The starting design is a nanobody that sits against a Bola-like protein from Fungi incertae sedis, with its CDR3 running alongside one of the target's strands.

Target sequence: MFAQLRQIARTSVPRASAQKLFYSTESMNAGEKLLFNKLKEQFTPSSLHVHDISGGCGSMYAIEIVSKNFEGLSLVKQHRLVTEFLAEDIKQMHGIQLKTSAK

Starting nanobody: QVQLQESGGGLVEAGGSLRLSCLGSGLVDSLNAMGWFRQAPGKEREFVASISWTGGRTNYADSVKGRFTISRDNAKNTVYLQMSSLKPEDTAVYYCAGMYLVGPFVWGQGTQVTVSS

A model of the two together, with the target as the first chain:
Amino acid sequence: MFAQLRQIARTSVPRASAQKLFYSTESMNAGEKLLFNKLKEQFTPSSLHVHDISGGCGSMYAIEIVSKNFEGLSLVKQHRLVTEFLAEDIKQMHGIQLKTSAK
Amino acid sequence: QVQLQESGGGLVEAGGSLRLSCLGSGLVDSLNAMGWFRQAPGKEREFVASISWTGGRTNYADSVKGRFTISRDNAKNTVYLQMSSLKPEDTAVYYCAGMYLVGPFVWGQGTQVTVSS
Repeated sequence: MFAQLRQIARTSVPRASAQKLFYSTESMNAGEKLLFNKLKEQFTPSSLHVHDISGGCGSMYAIEIVSKNFEGLSLVKQHRLVTEFLAEDIKQMHGIQLKTSAK
Repeated sequence: QVQLQESGGGLVEAGGSLRLSCLGSGLVDSLNAMGWFRQAPGKEREFVASISWTGGRTNYADSVKGRFTISRDNAKNTVYLQMSSLKPEDTAVYYCAGMYLVGPFVWGQGTQVTVSS
């Protein structure tokens, strides 16, 4: 068994495995990417858009999120799930426009 | 519910100054922040400045930092934009915005600012 040789070859993982994150994140600023990644991990959405509408200041965002986690919930409750998850982030903002749906 | 009215726009020479006012009426205390956006012909509406309603925290677009100052007068339900060192590229319709912490923004009707070279 050549576990050491396999170990060495595995540590030289091809550049392809380090390829760029999805095209949807290439045009996003750092604040948008941070919120996008947090929401993606928490809600496993089928559709997610995060846009800084404050010209890059990070003080205002528009967020659209489609997630099965919202099934059976009223719009108010869907919004509450997102706003409670982002509670500390929202404290740093002047405003957020939020659109949620289950499908 | 909340209504916003801008005033103070006009024609000004490059290097000049102008102060915009935004009067809020209705349930203004329900807002989290107020601010200014602008739209030049053929361009998208863009953020200029904002100020929190209670805490006085301010944010500015990079293009106006050091030249524009946002301020507020709670007694008059009014937000001001003091514009200095104006440039022709500042020419736009300036819109006041009322911002709930979460929810749709409230917009004024806009006031024209024209900076001549």

Numbering is sequential along each chain. CDR3 makes backbone hydrogen bonds to the target's Ile96, CDR1 and CDR2 gather around the target's His94, and the nanobody's framework residues Phe37 and Phe47 rest on the target's Met60. All structures and binding effects here are computed, and none has been tested experimentally. Each mutant is compared with the parent sequence, the best design so far. Edited residues are always the nanobody's, and the partners they touch are the target's.

What do S52L and M99I do, given that Ser52 in CDR2 lies against His94 and Met99 in CDR3 against Met60? The mutant ranks better, and both edits are carried forward. The partners are unchanged, so contacts alone do not explain the gain.

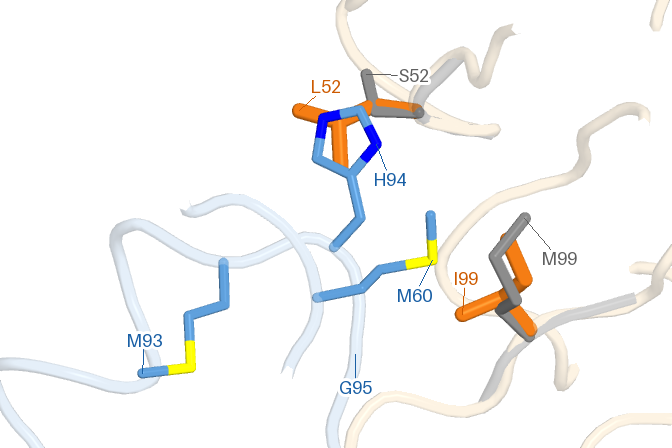
S52L and M99I near the target's Met60 and His94, with the old binder laid onto the new pose; old side chains are gray, new ones orange and target residues blue. In every panel, a dashed line is a polar contact in that particular model; the discussion ignores those that don't recur across predictions.

How do Y100G and G103P fare in CDR3? Tyr100 grazes His94, Gly95 and Ile96, while Gly103 pairs its backbone with Ile96. The mutant ranks far worse, and no reliable pose emerges. Proline lacks a backbone NH and could disrupt the pairing, though Gly100 may also loosen the loop.

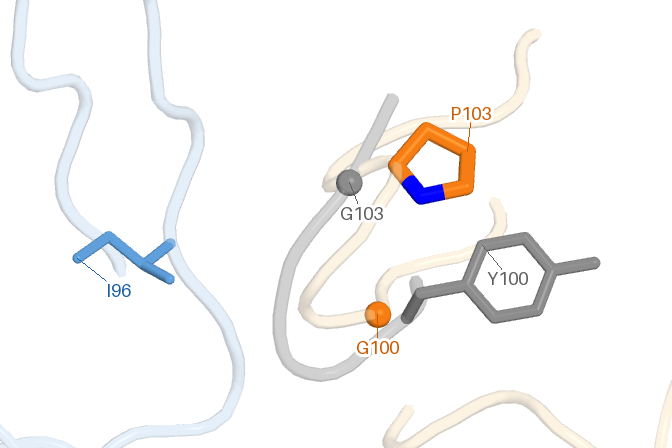
Y100G and G103P with the target's Ile96.

What about G103D with F105Y? Gly103 bonds to Ile96, and Phe105 in CDR3 lies against Ile53, Met60 and Gln97. The pair is predicted to impair binding severely, leaving the placement uncertain. Aspartate may crowd the paired backbones, or the tyrosine hydroxyl may suit its largely nonpolar surroundings poorly.

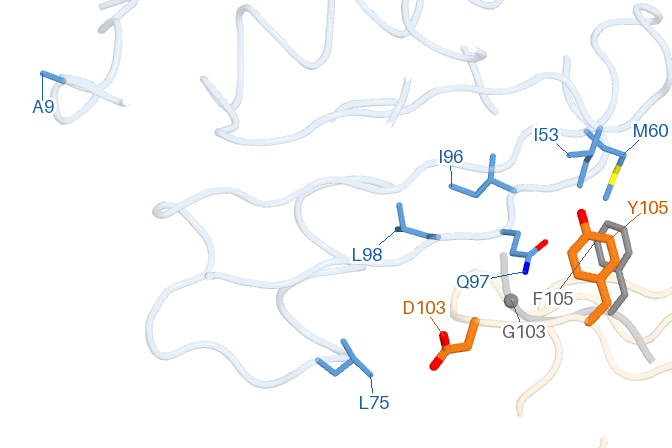
G103D and F105Y with the target's Ile53, Met60, Ile96 and Gln97.

What follows from L52S and Y100R, where Leu52 rests on His94 and Tyr100 skims His94 through Ile96? The ranking is about the same, so the parent sequence stays. Both positions keep their contacts. Elsewhere, the nanobody's Asn32 gains a hydrogen bond to the Met93 backbone and its Ile99 reaches His94, while its Asn59 loses a bond to His94. These shifts may offset one another.

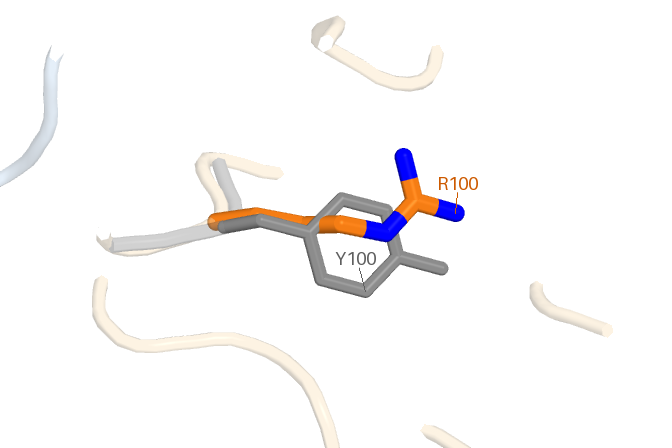
Y100R, with no target residue close enough to be drawn.

How does N32S combine with G103T? Asn32 in CDR1 hydrogen-bonds to the backbone of His94, and Gly103 to that of Ile96. This is a far poorer predicted binder, with no dependable pose. Serine may be too short for the first bond, and branched threonine may disturb the second.

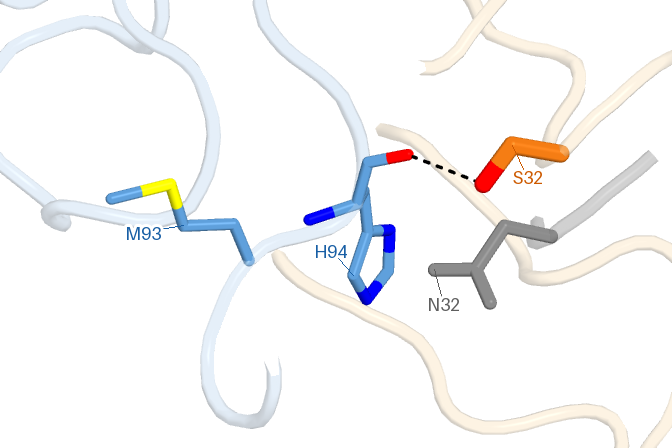
N32S beside the target's Met93 and His94.

What does V102I do in CDR3, where valine nestles against Thr83 and Ile96? Predicted binding is essentially unchanged, and the edit is not kept. Isoleucine touches the same residues, suggesting that this patch tolerates an extra carbon without rewarding it.

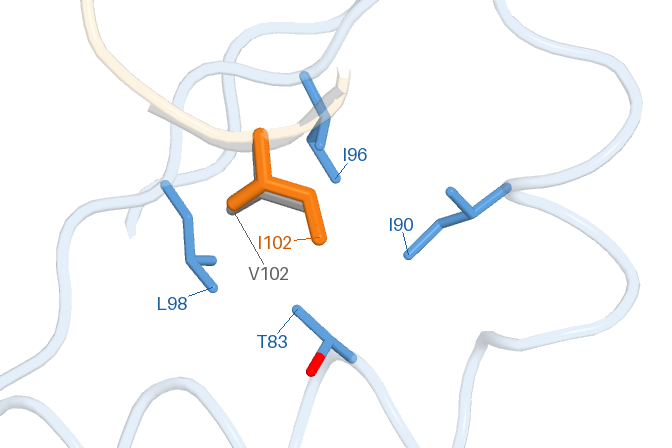
V102I among the target's Thr83, Ile90, Ile96 and Leu98.

What happens with S50D and F105I? Ser50 in CDR2 hydrogen-bonds to His94, and Phe105 covers Ile53, Met60 and Gln97. The mutant ranks far better and becomes the parent sequence. Asp50 lies against His94 and bonds to both it and the target's Ser59, although the nanobody's Asn59 loses its His94 bond. Ile105 leaves Ile53, keeps its other partners and adds a backbone hydrogen bond to Gln97. A carboxylate suits two potential hydrogen-bond donors, and a smaller residue at 105 may let the backbone approach, but their contributions cannot be separated.

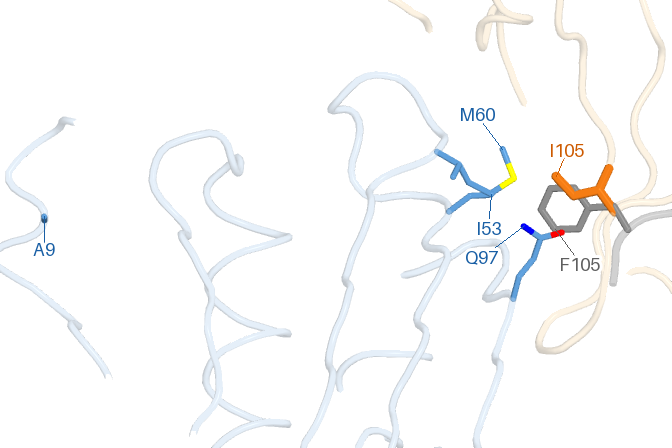
F105I with the target's Ile53, Met60 and Gln97.

Where do R57S and P104Y lead? Arg57 in CDR2 lies against His94 and bonds to the Gln92 backbone, while Pro104 in CDR3 only brushes Gln97. The mutant ranks worse. Ser57 bonds to His94 but no longer reaches Gln92, and Tyr104 adds no real contact. Losing arginine's reach or proline's rigidity could account for this.

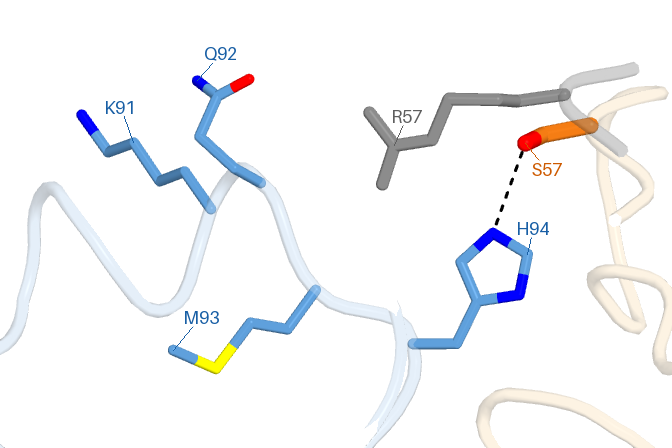
R57S near the target's Gln92 and His94.

How about R57Y with L101V? Arg57 spans Gln92 and His94, and Leu101 in CDR3 touches Ile90 while pairing its backbone with Ile96. The mutant is a much poorer predicted binder. Tyr57 loses the Gln92 bond and scarcely meets His94. Val101 keeps the backbone bond but seems too short to reach Ile90.

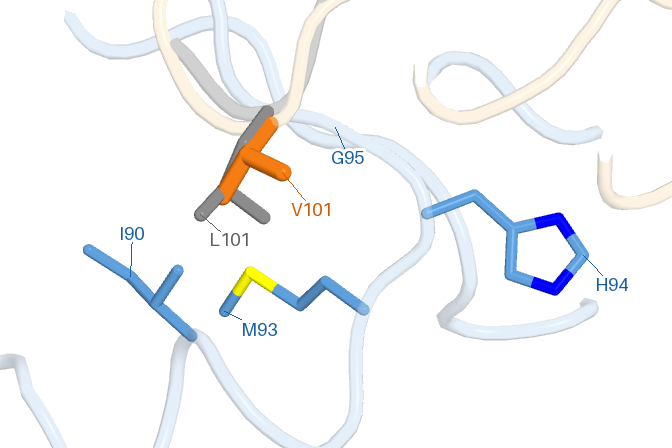
L101V with the target's Ile90, Met93, His94 and Gly95.

What comes of N59I and G103R, when Asn59 in CDR2 rests on the target's Cys57 and Gly103 pairs with Ile96? The mutant ranks far worse. Ile59 adds contacts with the target's Ser59 and His94, but Arg103 loses the backbone bond and only grazes Ile96 and Gln97. Extra packing seems unable to compensate for disrupted strand pairing.

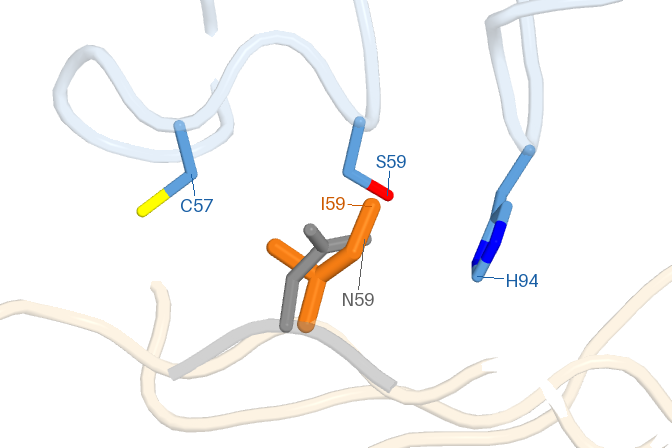
N59I with the target's Cys57, Ser59 and His94.

What is the effect of R57L and I99M, with Arg57 engaging Gln92 and His94, and Ile99 lying on Met60? Together they are predicted to impair binding greatly. Leu57 has no side-chain donor for Gln92 and hardly touches His94. Met99 still meets Met60, so the visible loss is at 57, though either edit could contribute.

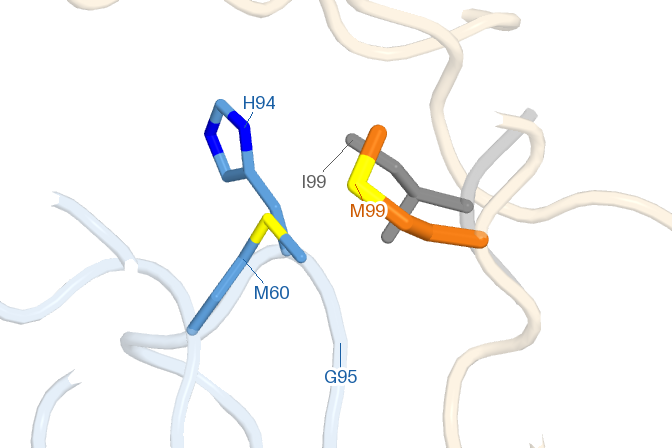
I99M with the target's Met60, His94 and Gly95.

How do A33Q and G103S fare, given that Ala33 in CDR1 sits against His94 and Gly103 bonds to Ile96? The mutant ranks far worse and cannot be placed reliably. Both edits enlarge a tiny residue at the interface, so either could cause crowding.

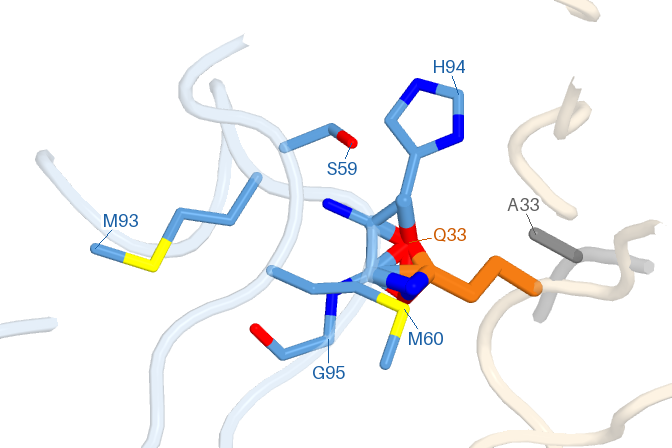
A33Q with the target's Ser59, Met60, Met93, His94 and Gly95.

And A33Q alone, replacing the methyl group that touches His94? It too ranks far worse, again without a trustworthy pose. This edit is enough by itself, probably because glutamine cannot fit beside the histidine. The previous mutant therefore says little about G103S.

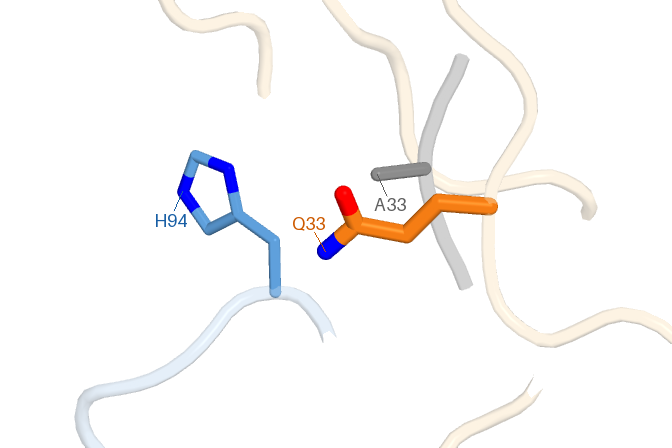
A33Q beside the target's His94.

What does L52S do by itself, at a leucine resting on His94? It is predicted to improve binding and joins the parent sequence. Ser52 keeps that contact, while the nanobody's Phe47 gains Gly55 and its Ile99 gains His94. The smaller side chain may let the surfaces settle closer, which hints that M99I supplied the first mutant's gain.

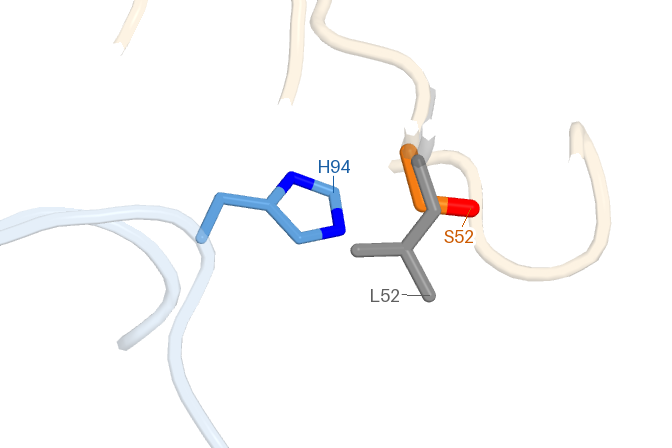
L52S beside the target's His94.

What about N32K with P104S, where Asn32 bonds to the His94 backbone and Pro104 skims Gln97? The result is a far poorer predicted binder. Lys32 touches His94 without the hydrogen bond, and Ser104 stays marginal. The lost bond is a plausible cause, as is a floppier CDR3.

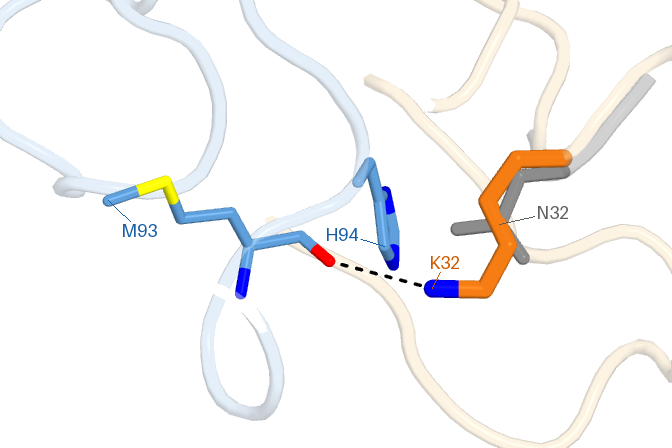
N32K near the target's Met93 and His94.

How do S52A and R57Y act together? Ser52 touches His94, and Arg57 holds both His94 and Gln92. The mutant ranks worse. Ala52 preserves its contact, whereas Tyr57 again loses Gln92 and only brushes His94, making it the likelier cause.

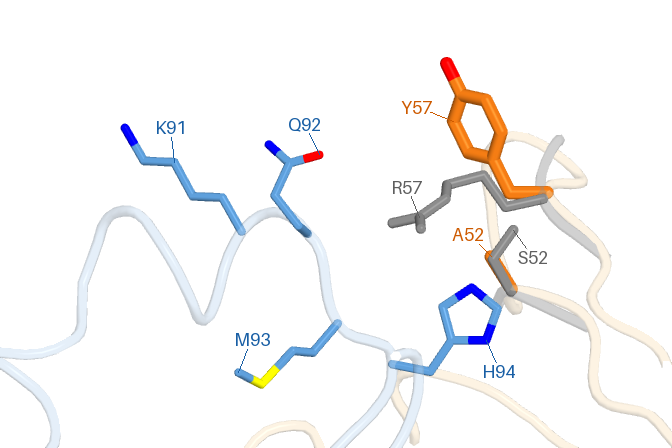
S52A and R57Y near the target's Gln92 and His94.

What follows from L101Y and G103S, at two residues that pair their backbones with Ile96, with Leu101 also touching Ile90? The mutant ranks far worse, and its pose is unresolved. Added bulk at either position could push CDR3 off the strand.

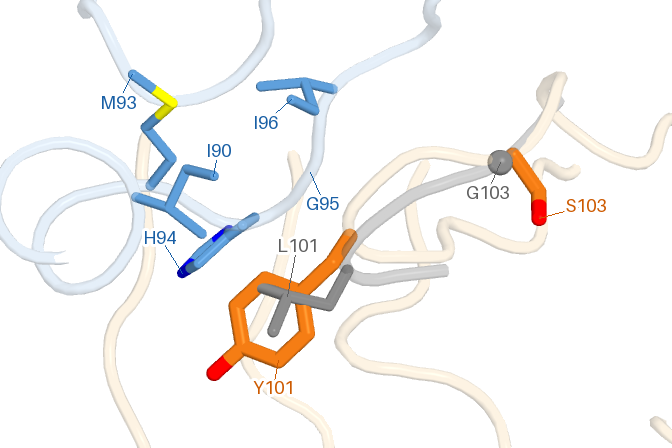
L101Y and G103S laid onto the earlier design's pose, with the target's Ile90, His94 and Ile96.

What does V28I do at a CDR1 position with no lasting target contact? The ranking stays about level, and the edit is not kept. Isoleucine makes no stable contact either, which probably explains the indifference.

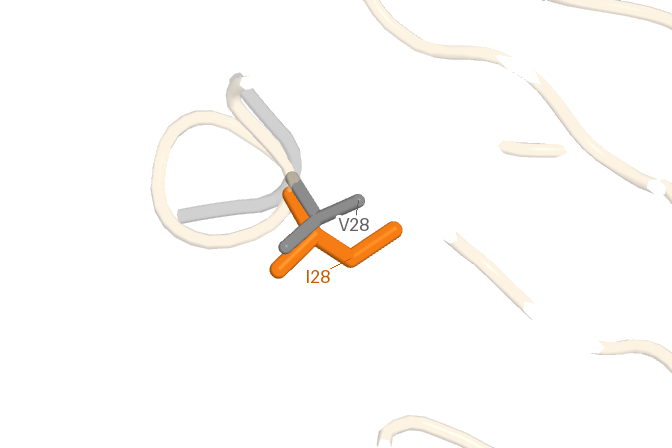
V28I, with no target residue close enough to be drawn.

How do D50H and L101N fare? Asp50 bonds to the target's Ser59 and His94, and Leu101 touches Ile90 while pairing with Ile96. They are predicted to impair binding severely. His50 keeps both bonds and adds packing against Ser59 and Met60. Asn101 keeps its backbone bond but loses Ile90, which the nanobody's Val102 now touches. Losing the negative charge at 50 or the nonpolar side chain at 101 may outweigh the added contacts.

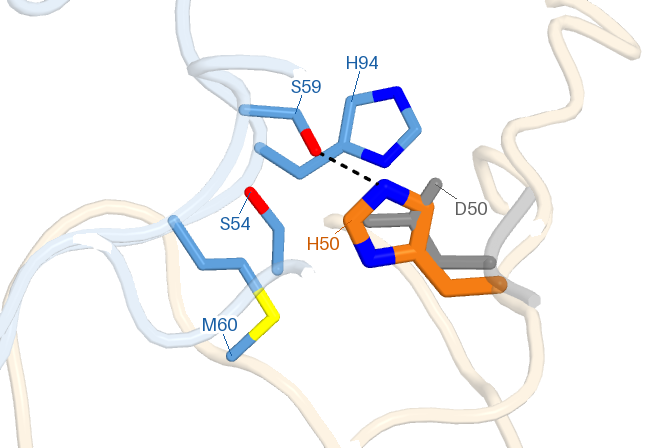
D50H with the target's Ser54, Ser59, Met60 and His94.

The best design overall carries S50D, M99I and F105I, with serine restored at 52. It ranks far better than the start, and its interface is predicted with confidence.

Final nanobody: QVQLQESGGGLVEAGGSLRLSCLGSGLVDSLNAMGWFRQAPGKEREFVADISWTGGRTNYADSVKGRFTISRDNAKNTVYLQMSSLKPEDTAVYYCAGIYLVGPIVWGQGTQVTVSS

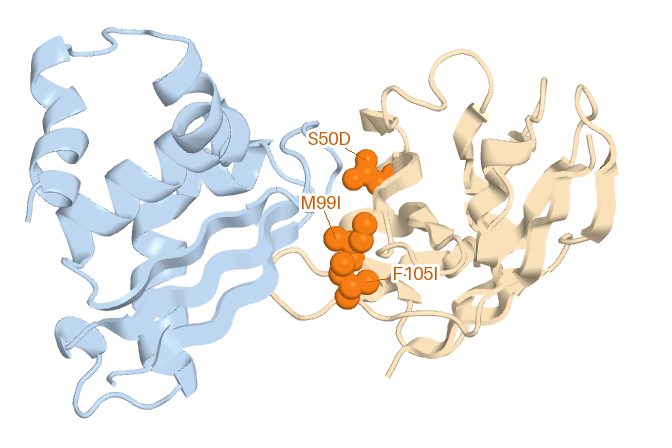
The final complex, with the target pale blue, the nanobody pale orange and side chains that differ from the start as orange spheres.

Against this target, the predictions favor a CDR3 whose backbone bonds to Ile96 and Gln97 through the nanobody's Leu101, Gly103 and Ile105. They favor nonpolar side chains alongside: leucine at 101 for the target's Ile90, valine or isoleucine at 102 for its Thr83 and Ile96, and Ile99 with the framework phenylalanines for its Met60. Around the target's His94, they favor small residues at 33 and 52, with Asn32, Asp50 and Arg57 supplying hydrogen bonds to His94, Ser59 and Gln92.

The predictions most directly disfavor glutamine at 33 and leucine at 52. Every mutant replacing Gly103, Leu101, Arg57, Asn32 or Pro104 also ranks worse, so these are best retained, although each was changed only alongside another edit.